# Exploring substitutions in a nanobody against PurS

The target is the bacterial phosphoribosylformylglycinamidine synthase subunit PurS: MAYTAKIKVTLRQSILDVQGKAVEHALLNLGYGSVGSARIGKYIEVSINEDDALAAERICNEICLKLLSNPVMENYSFELEKA

The starting nanobody, numbered sequentially rather than by an antibody scheme: EVQLVESGGGLVQPGGSLRLSCAASGFTFSDYRMSWVRQAPGKGLEWIGRINRFDTEALNPSLKSLVTISRDNSKNTLYLQMNSLRAEDTATYYCARGKRYTFYGGDNPLADLDYWGQGTTVTVSS

Structure prediction before any mutation:
Amino acid sequence: MAYTAKIKVTLRQSILDVQGKAVEHALLNLGYGSVGSARIGKYIEVSINEDDALAAERICNEICLKLLSNPVMENYSFELEKA
Amino acid sequence: EVQLVESGGGLVQPGGSLRLSCAASGFTFSDYRMSWVRQAPGKGLEWIGRINRFDTEALNPSLKSLVTISRDNSKNTLYLQMNSLRAEDTATYYCARGKRYTFYGGDNPLADLDYWGQGTTVTVSS
């Protein structure tokens, strides 16, 4: 049995999002004056071959902490869906 | 205002079954992971399990064979089905909402919960 981990990684709100500011600037220049801000994150899908959802969650959490995010600068969240 | 209201508790005989409900309001129910937690008299909180947006169920290994968690997003309702009940299942049962941004950096699934219901009491007695 396998799960697809659907992972979102974003900068913490207190961290300046340079890419988001660049996007905000570009959108204002294109004439979208009601745009207030933009923030850019990562979406990652990982296949995890585990029979138990709790075990798959532990694996997903570990890889998010160790590799897929910077725990100092970023938040992550994920959901598991059966494959 | 976030509200979670449990119902369906009561007296049940050993070996019986019971389904608890949790009515949710004040937030977009379908966007949140939801948990069931129980507290037996004089004991600490015990996490039963959770169900995510995609109906993926993660259960406490000690309870896995006895309980099923489901949700109905059209009714904003969370369910806990309990089977083969024993006296040790006597407890107050709480519905709780998972935090929107979750890091699973600890072994404590209770730390991920931000709003709780008032609980419904289940008594298993002969």

Every structure here is predicted, and every verdict on binding is computed from those models rather than measured.

## 1. What do F54W and L59I do together?

This mutant ranks worse than the start. In the nanobody's CDR2, Phe54 gains a larger ring system and Leu59 becomes its beta-branched isomer. Neither design can be placed reliably on PurS, so contacts cannot explain the drop. The start remains the template, the best design so far on which each mutant is built.

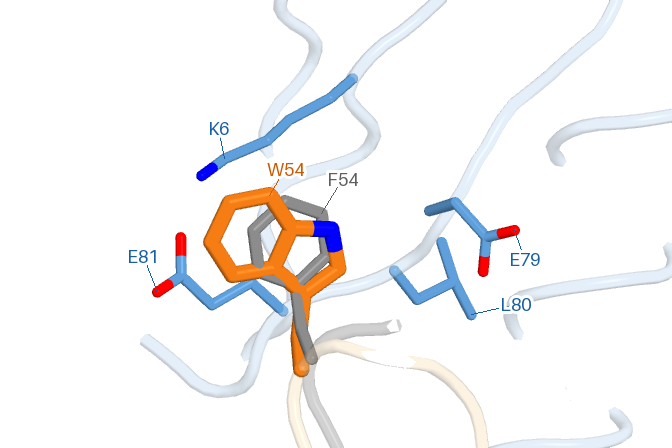
F54W beside PurS Lys6, Glu79, Leu80 and Glu81, with the old side chain in gray, the new one in orange and target residues in blue. In every panel, a dashed line is a polar contact in that particular model; the text goes by what most predictions agree on, which may be fewer bonds.

## 2. How does A58S fare?

Predicted affinity is lower, and the template keeps Ala58. Serine adds a polar hydroxyl to this small CDR2 side chain. The binding geometry is uncertain both before and after, leaving no contacts to interpret.

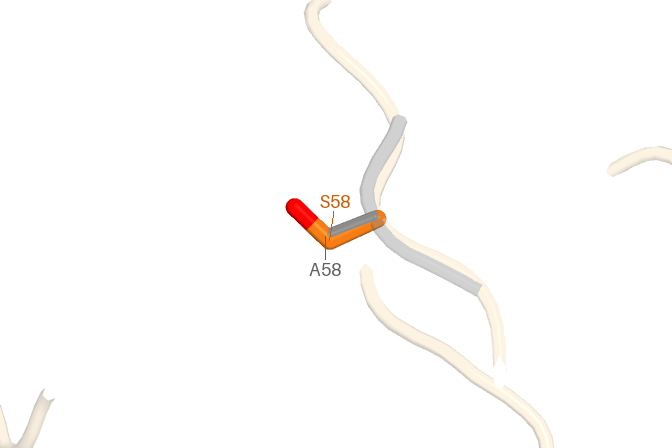
A58S, with the old binder laid onto the new pose and no target residue near enough to draw.

## 3. What happens with T102R?

The mutant is predicted to bind better. With threonine at this CDR3 position the complex is poorly defined, but with arginine it settles. Arg102 forms a salt bridge with Glu57 on a PurS helix and lies against Tyr76 and Phe78 on a target strand, while its backbone hydrogen-bonds to that of Tyr76.

Arginine probably suits the spot because its long stem can rest on aromatic rings while its charged tip reaches the acid. T102R enters the template.

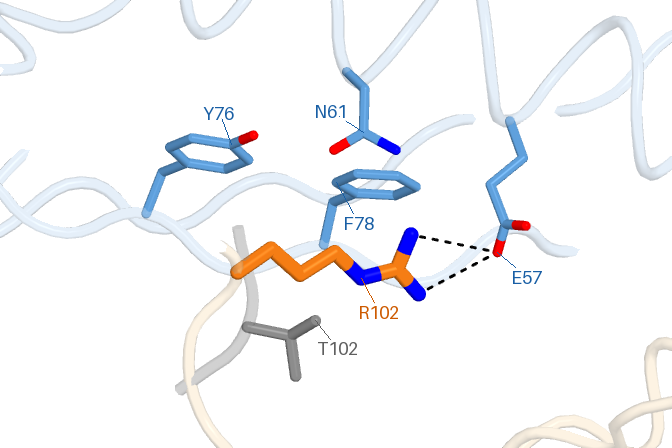
T102R among target residues Glu57, Asn61, Tyr76 and Phe78.

## 4. Where does D107E rank?

It ranks about level with the template and is not kept. Asp107 in CDR3 only grazes the target's Arg58, and the longer glutamate finds no lasting partner. Nearby, the binder's Phe103 meets PurS Tyr76, while its Arg102 slips off PurS Phe78. Neither acid seems to contribute much.

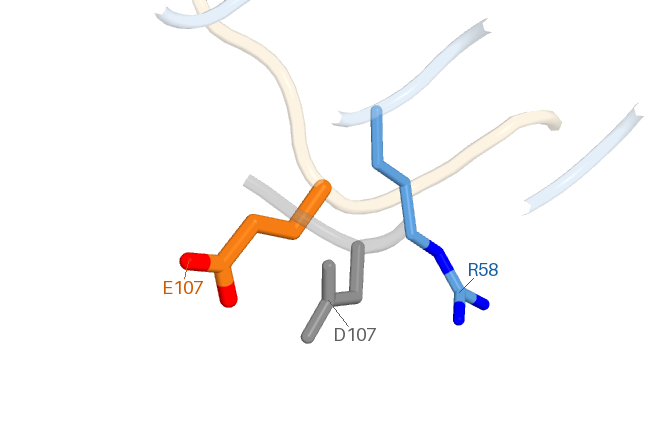
D107E next to the target's Arg58.

## 5. What comes of pairing Y104W with D107S?

Predicted affinity hardly moves, so the template stands. In CDR3, Tyr104 rests against the target's Leu65, and tryptophan extends that contact to Asn61 on the same helix. Ser107 gives up the faint contact with PurS Arg58, and the binder's Asn52 meets PurS Glu79. Touching more of the target does not necessarily improve a design.

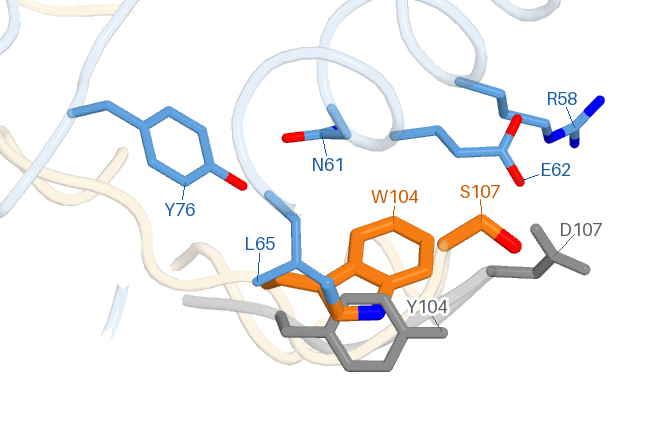
Y104W and D107S with PurS Arg58, Asn61, Glu62, Leu65 and Tyr76.

## 6. How do F54H and R102K compare with the template?

The pair is predicted to bind worse and is dropped. In the template, Phe54 lies across PurS Lys6, Glu79 and Glu81, while Arg102 links the target's helix and strand. The mutant has no dependable placement. Histidine is smaller and more polar than phenylalanine, and lysine lacks arginine's flat, hydrogen-bonding head, so either could be responsible.

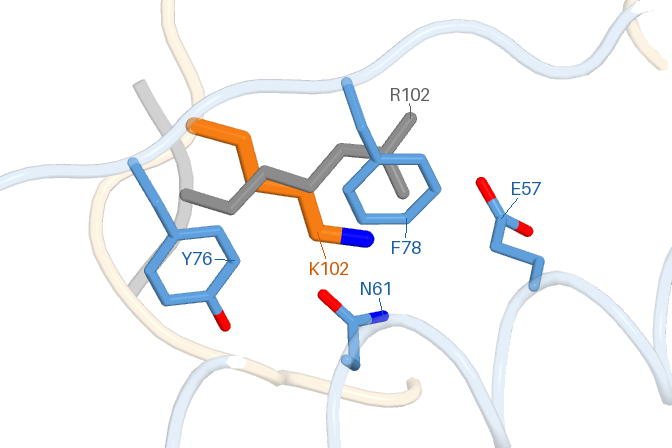
R102K near Glu57, Asn61, Tyr76 and Phe78 of the target.

## 7. What does F54W do alone?

It ranks worse, and Phe54 stays. The phenyl ring's seat on the target's Lys6, Glu79 and Glu81 gives way to an uncertain complex. Those residues have charged tips, but their hydrocarbon stems can support a ring. Tryptophan may simply be too large or the wrong shape for that surface.

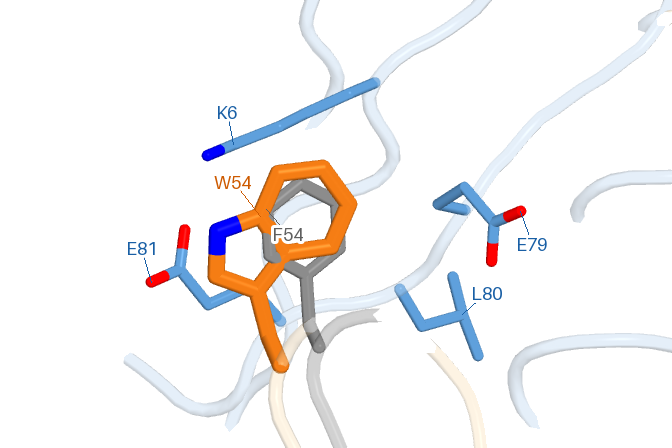
F54W with the target's Lys6, Glu79, Leu80 and Glu81.

## 8. What is the effect of A58F?

Predicted affinity is higher. The binder's Ala58 reaches only Leu54 of PurS, whereas phenylalanine touches Ala53, Leu54 and Glu57 on the target helix and Leu80 on the strand. The ring appears to fill a largely nonpolar space between them.

The gain comes even though the binder's Arg53, Thr56 and Tyr104 lose packing against PurS Glu79, Leu80 and Leu65, respectively. Tyr104 shifts onto the target's Tyr76 and Ser77. A58F is carried forward.

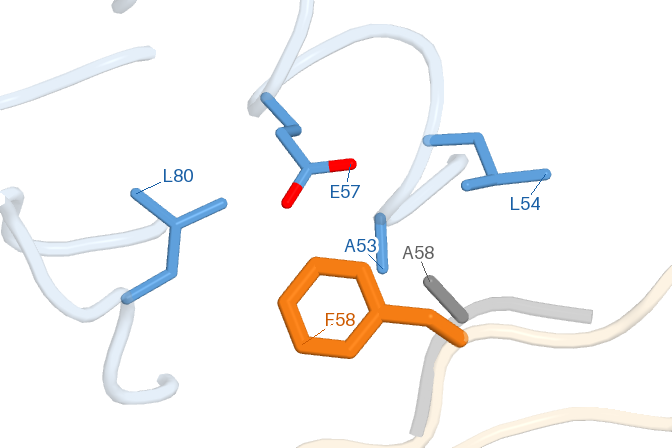
A58F among PurS Ala53, Leu54, Glu57 and Leu80.

## 9. How does the design respond to F58G?

It ranks far worse, so the template retains Phe58. Glycine leaves only a glancing contact with PurS Leu54 where the ring had spanned helix and strand. The binder's Arg53 and Thr56 recover their earlier packing, and its Arg102 shows the backbone bond to PurS Tyr76, but these apparently cannot make up for the missing ring.

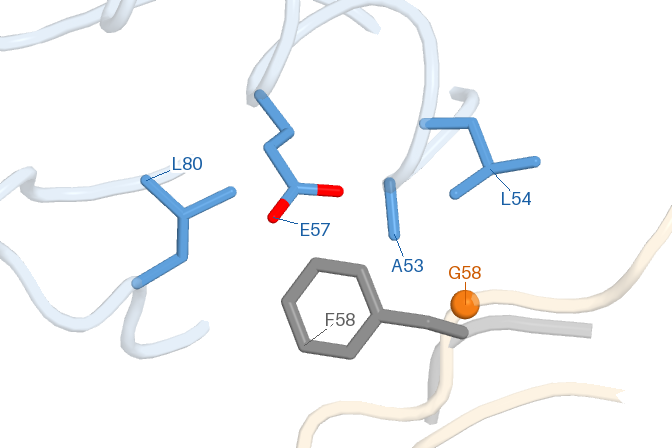
F58G with target residues Ala53, Leu54, Glu57 and Leu80.

## 10. What does Y104V do to the prediction?

The mutant is predicted to bind about as well as the template, which is unchanged. The binder's Tyr104 touches PurS Asn61, Tyr76, Ser77 and Phe78 and hydrogen-bonds to the Phe78 backbone. Valine merely brushes part of that patch. The contacts do not explain this tolerance, though the tyrosine's shifting partners suggest that it is loosely held.

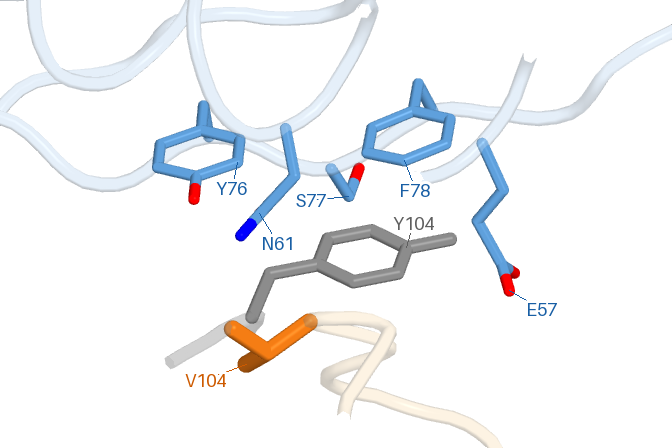
Y104V beside PurS Glu57, Asn61, Tyr76, Ser77 and Phe78.

## 11. What if F54G accompanies Y104V?

Predicted affinity is far lower, and neither substitution is kept. Without the binder's Phe54 ring over PurS Lys6, Glu79 and Glu81, or its Tyr104 along the target strand, the complex becomes ill-defined. Since Y104V alone changes little, F54G is the likely cause, although the two losses may compound each other.

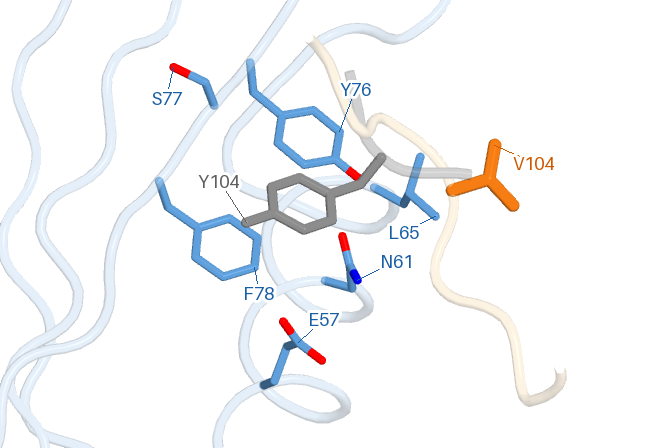
Y104V with the target's Glu57, Asn61, Leu65, Tyr76, Ser77 and Phe78.

## 12. How does T56V perform?

Its rank is essentially unchanged, and Thr56 remains. This CDR2 threonine touches PurS Tyr3 and hydrogen-bonds to the backbone of PurS Leu80. Valine cannot make that bond, but it keeps the Tyr3 contact and adds one with the target's Glu81. With a side chain of similar shape, the extra packing may offset the lost hydroxyl.

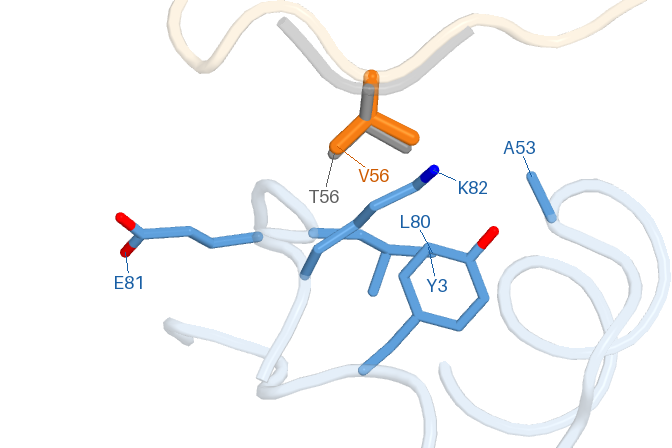
T56V near PurS Tyr3, Ala53, Leu80, Glu81 and Lys82.

## 13. What follows from E57D?

This mutant is predicted to bind far worse and is set aside. The nanobody's own Glu57, in CDR2, only skims the target's Ala53, yet shortening it by one carbon leaves no trustworthy binding geometry. So faint a contact does not explain the loss. An effect on loop shape is one possibility.

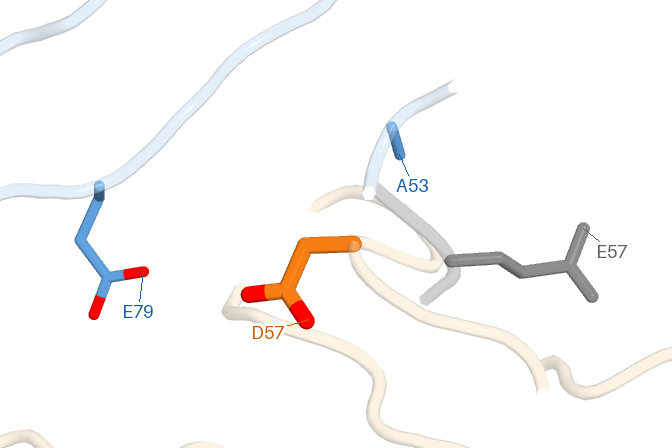
E57D laid onto the earlier design's pose, near target residues Ala53 and Glu79.

## 14. Where does T56M land?

It ranks worse, leaving the template as it is. Methionine touches PurS Tyr3, Leu80 and Glu81 but forfeits threonine's hydrogen bond. Valine loses that bond without penalty, so methionine's length is the likelier problem. The surroundings also shift: the binder's Arg53 approaches the like-charged PurS Lys8, and its Lys64 loses a salt bridge with PurS Asp52.

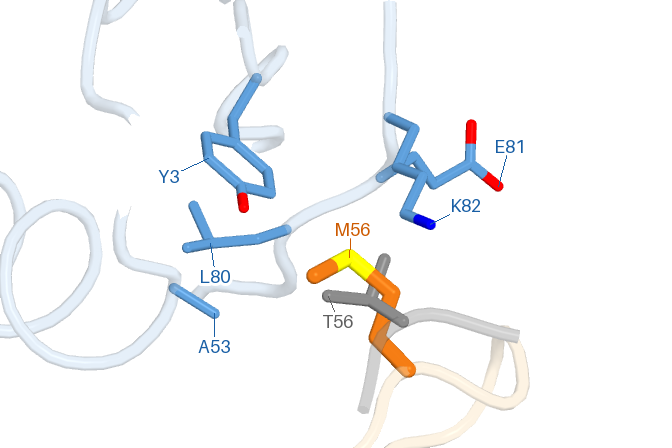
T56M beside the target's Tyr3, Ala53, Leu80, Glu81 and Lys82.

## 15. What does P109Y change?

The mutant ranks better. Pro109 in CDR3 has no consistent contact with PurS, while tyrosine reaches the target's Leu54, which the binder's Phe58 also touches. Covering more of this hydrophobic side chain plausibly helps, and removing proline may also let the loop adjust. The binder's Tyr104 moves from PurS Tyr76 and Ser77 toward PurS Arg58. P109Y joins the template.

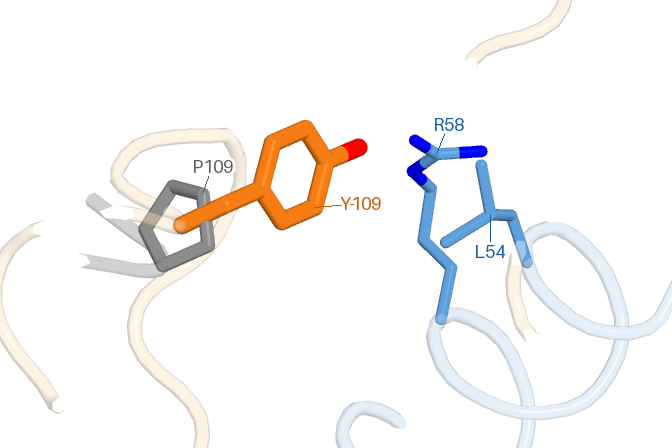
P109Y with Leu54 and Arg58 of PurS.

## 16. How do R53K and R100E fare together?

Predicted binding stays much the same, and the pair is not adopted. Binder position 53, in CDR2, makes only light contact with PurS Glu79 as either arginine or lysine. Position 100, in CDR3, has no persistent partner before or after, which may be why a charge reversal is tolerated.

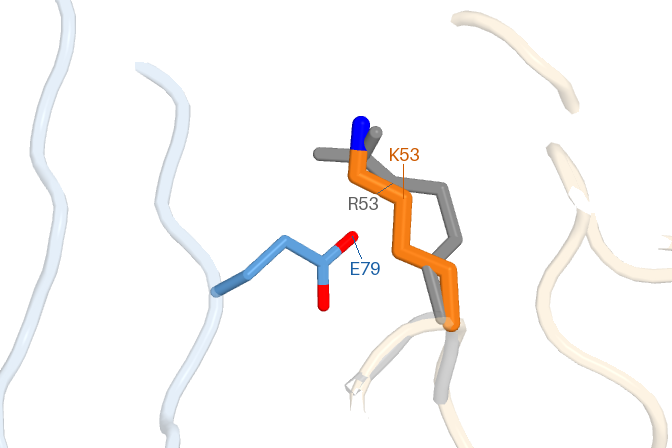
R53K next to the target's Glu79.

## 17. What happens with F54Y and F58L?

Predicted affinity is lower, so both phenylalanines stay. The binder's Tyr54 still covers PurS Lys6, Glu79 and Glu81. Its Leu58 holds on to the target helix at Ala53, Leu54 and Glu57 but no longer reaches Leu80 on the strand. That shorter reach is a plausible cause, though the new hydroxyl at position 54 could also contribute.

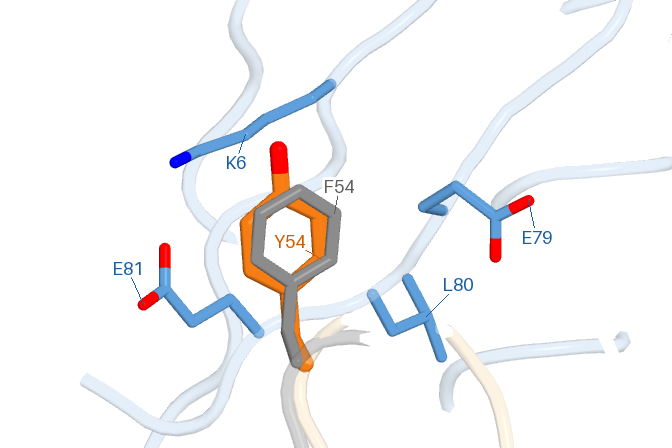
F54Y alongside PurS Lys6, Glu79, Leu80 and Glu81.

## 18. How does F58N compare?

It ranks far worse than the template and is discarded. Phenylalanine nestles against PurS Ala53, Leu54, Glu57 and Leu80, whereas the asparagine mutant cannot be positioned with confidence. Taken with the alanine, serine, glycine and leucine variants, this suggests that position 58 needs both size and a nonpolar surface.

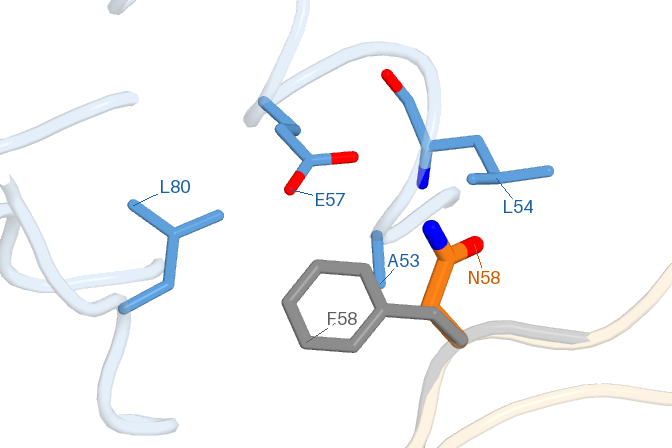
F58N laid onto the earlier design's pose, with the target's Ala53, Leu54, Glu57 and Leu80.

## 19. What do R50K and R53K do together?

The mutant is predicted to bind better and becomes the template. In CDR2, Lys50 preserves arginine's salt bridge with PurS Glu57, and Lys53 sits more closely against PurS Glu79. The binder's Arg33 and Tyr101 gain packing with the target's Glu79 and Asn75, respectively, and its Arg102 makes the backbone bond to PurS Tyr76. Its Thr56 and Tyr104 shed some contacts.

The slimmer lysines may let the loops settle along the strand. R53K brings no gain alongside R100E, which hints at a role for R50K, but neither is tested alone.

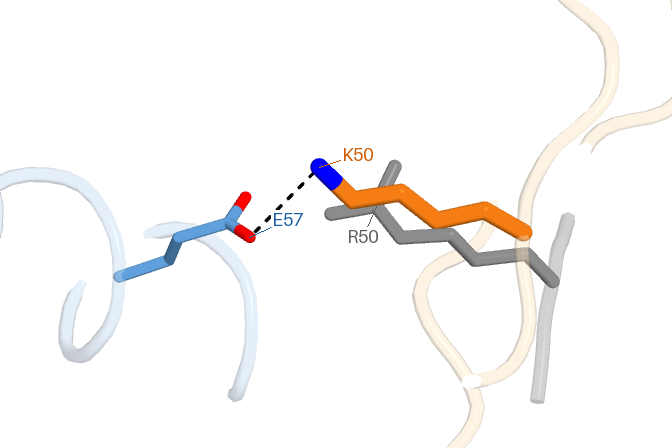
R50K beside Glu57 of the target.

## What does PurS want from a binder?

The best design overall carries R50K, R53K, A58F, T102R and P109Y, and it ranks far better than the start, with a confidently predicted interface.

Its sequence is: EVQLVESGGGLVQPGGSLRLSCAASGFTFSDYRMSWVRQAPGKGLEWIGKINKFDTEFLNPSLKSLVTISRDNSKNTLYLQMNSLRAEDTATYYCARGKRYRFYGGDNYLADLDYWGQGTTVTVSS

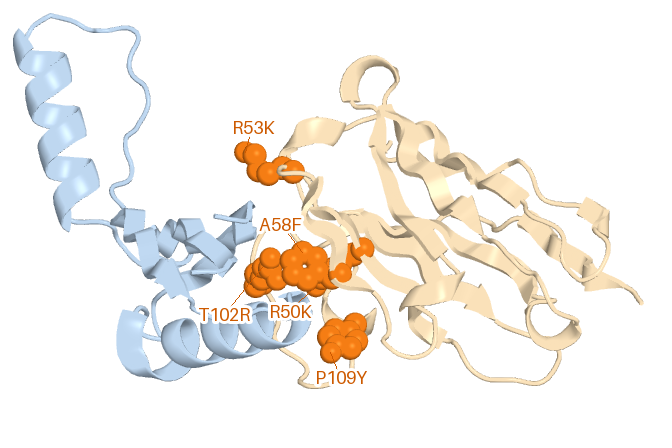
The whole final complex, with PurS in pale blue, the nanobody in pale orange and the side chains that differ from the start as orange spheres.

The predictions favor positive side chains facing the target's Glu57 and Glu79. The binder's Arg102 has the clearest support, forming salt bridges with both acids while lying against PurS Tyr76 and Phe78. The binder's Lys50 also pairs with the first acid, and its Arg33 with the second.

They also favor well-fitted aromatic rings. On the binder, Phe58 spans the target's helix and strand, Tyr109 joins the framework's Trp47 and Pro61 around PurS Leu54, and Phe54 covers PurS Lys6, Glu79 and Glu81. Hydrogen bonds from the binder's Asn52, Thr56, Arg102 and Arg100 backbone line the target strand, although the one from Thr56 appears replaceable.

The models argue against small or polar residues at binder position 58, replacing the phenylalanine at 54, a long side chain such as methionine at 56, and shortening the binder's Glu57. Positions 104 and 107 seem more forgiving, as does the side chain at 100, but none of the substitutions tried there raises predicted affinity.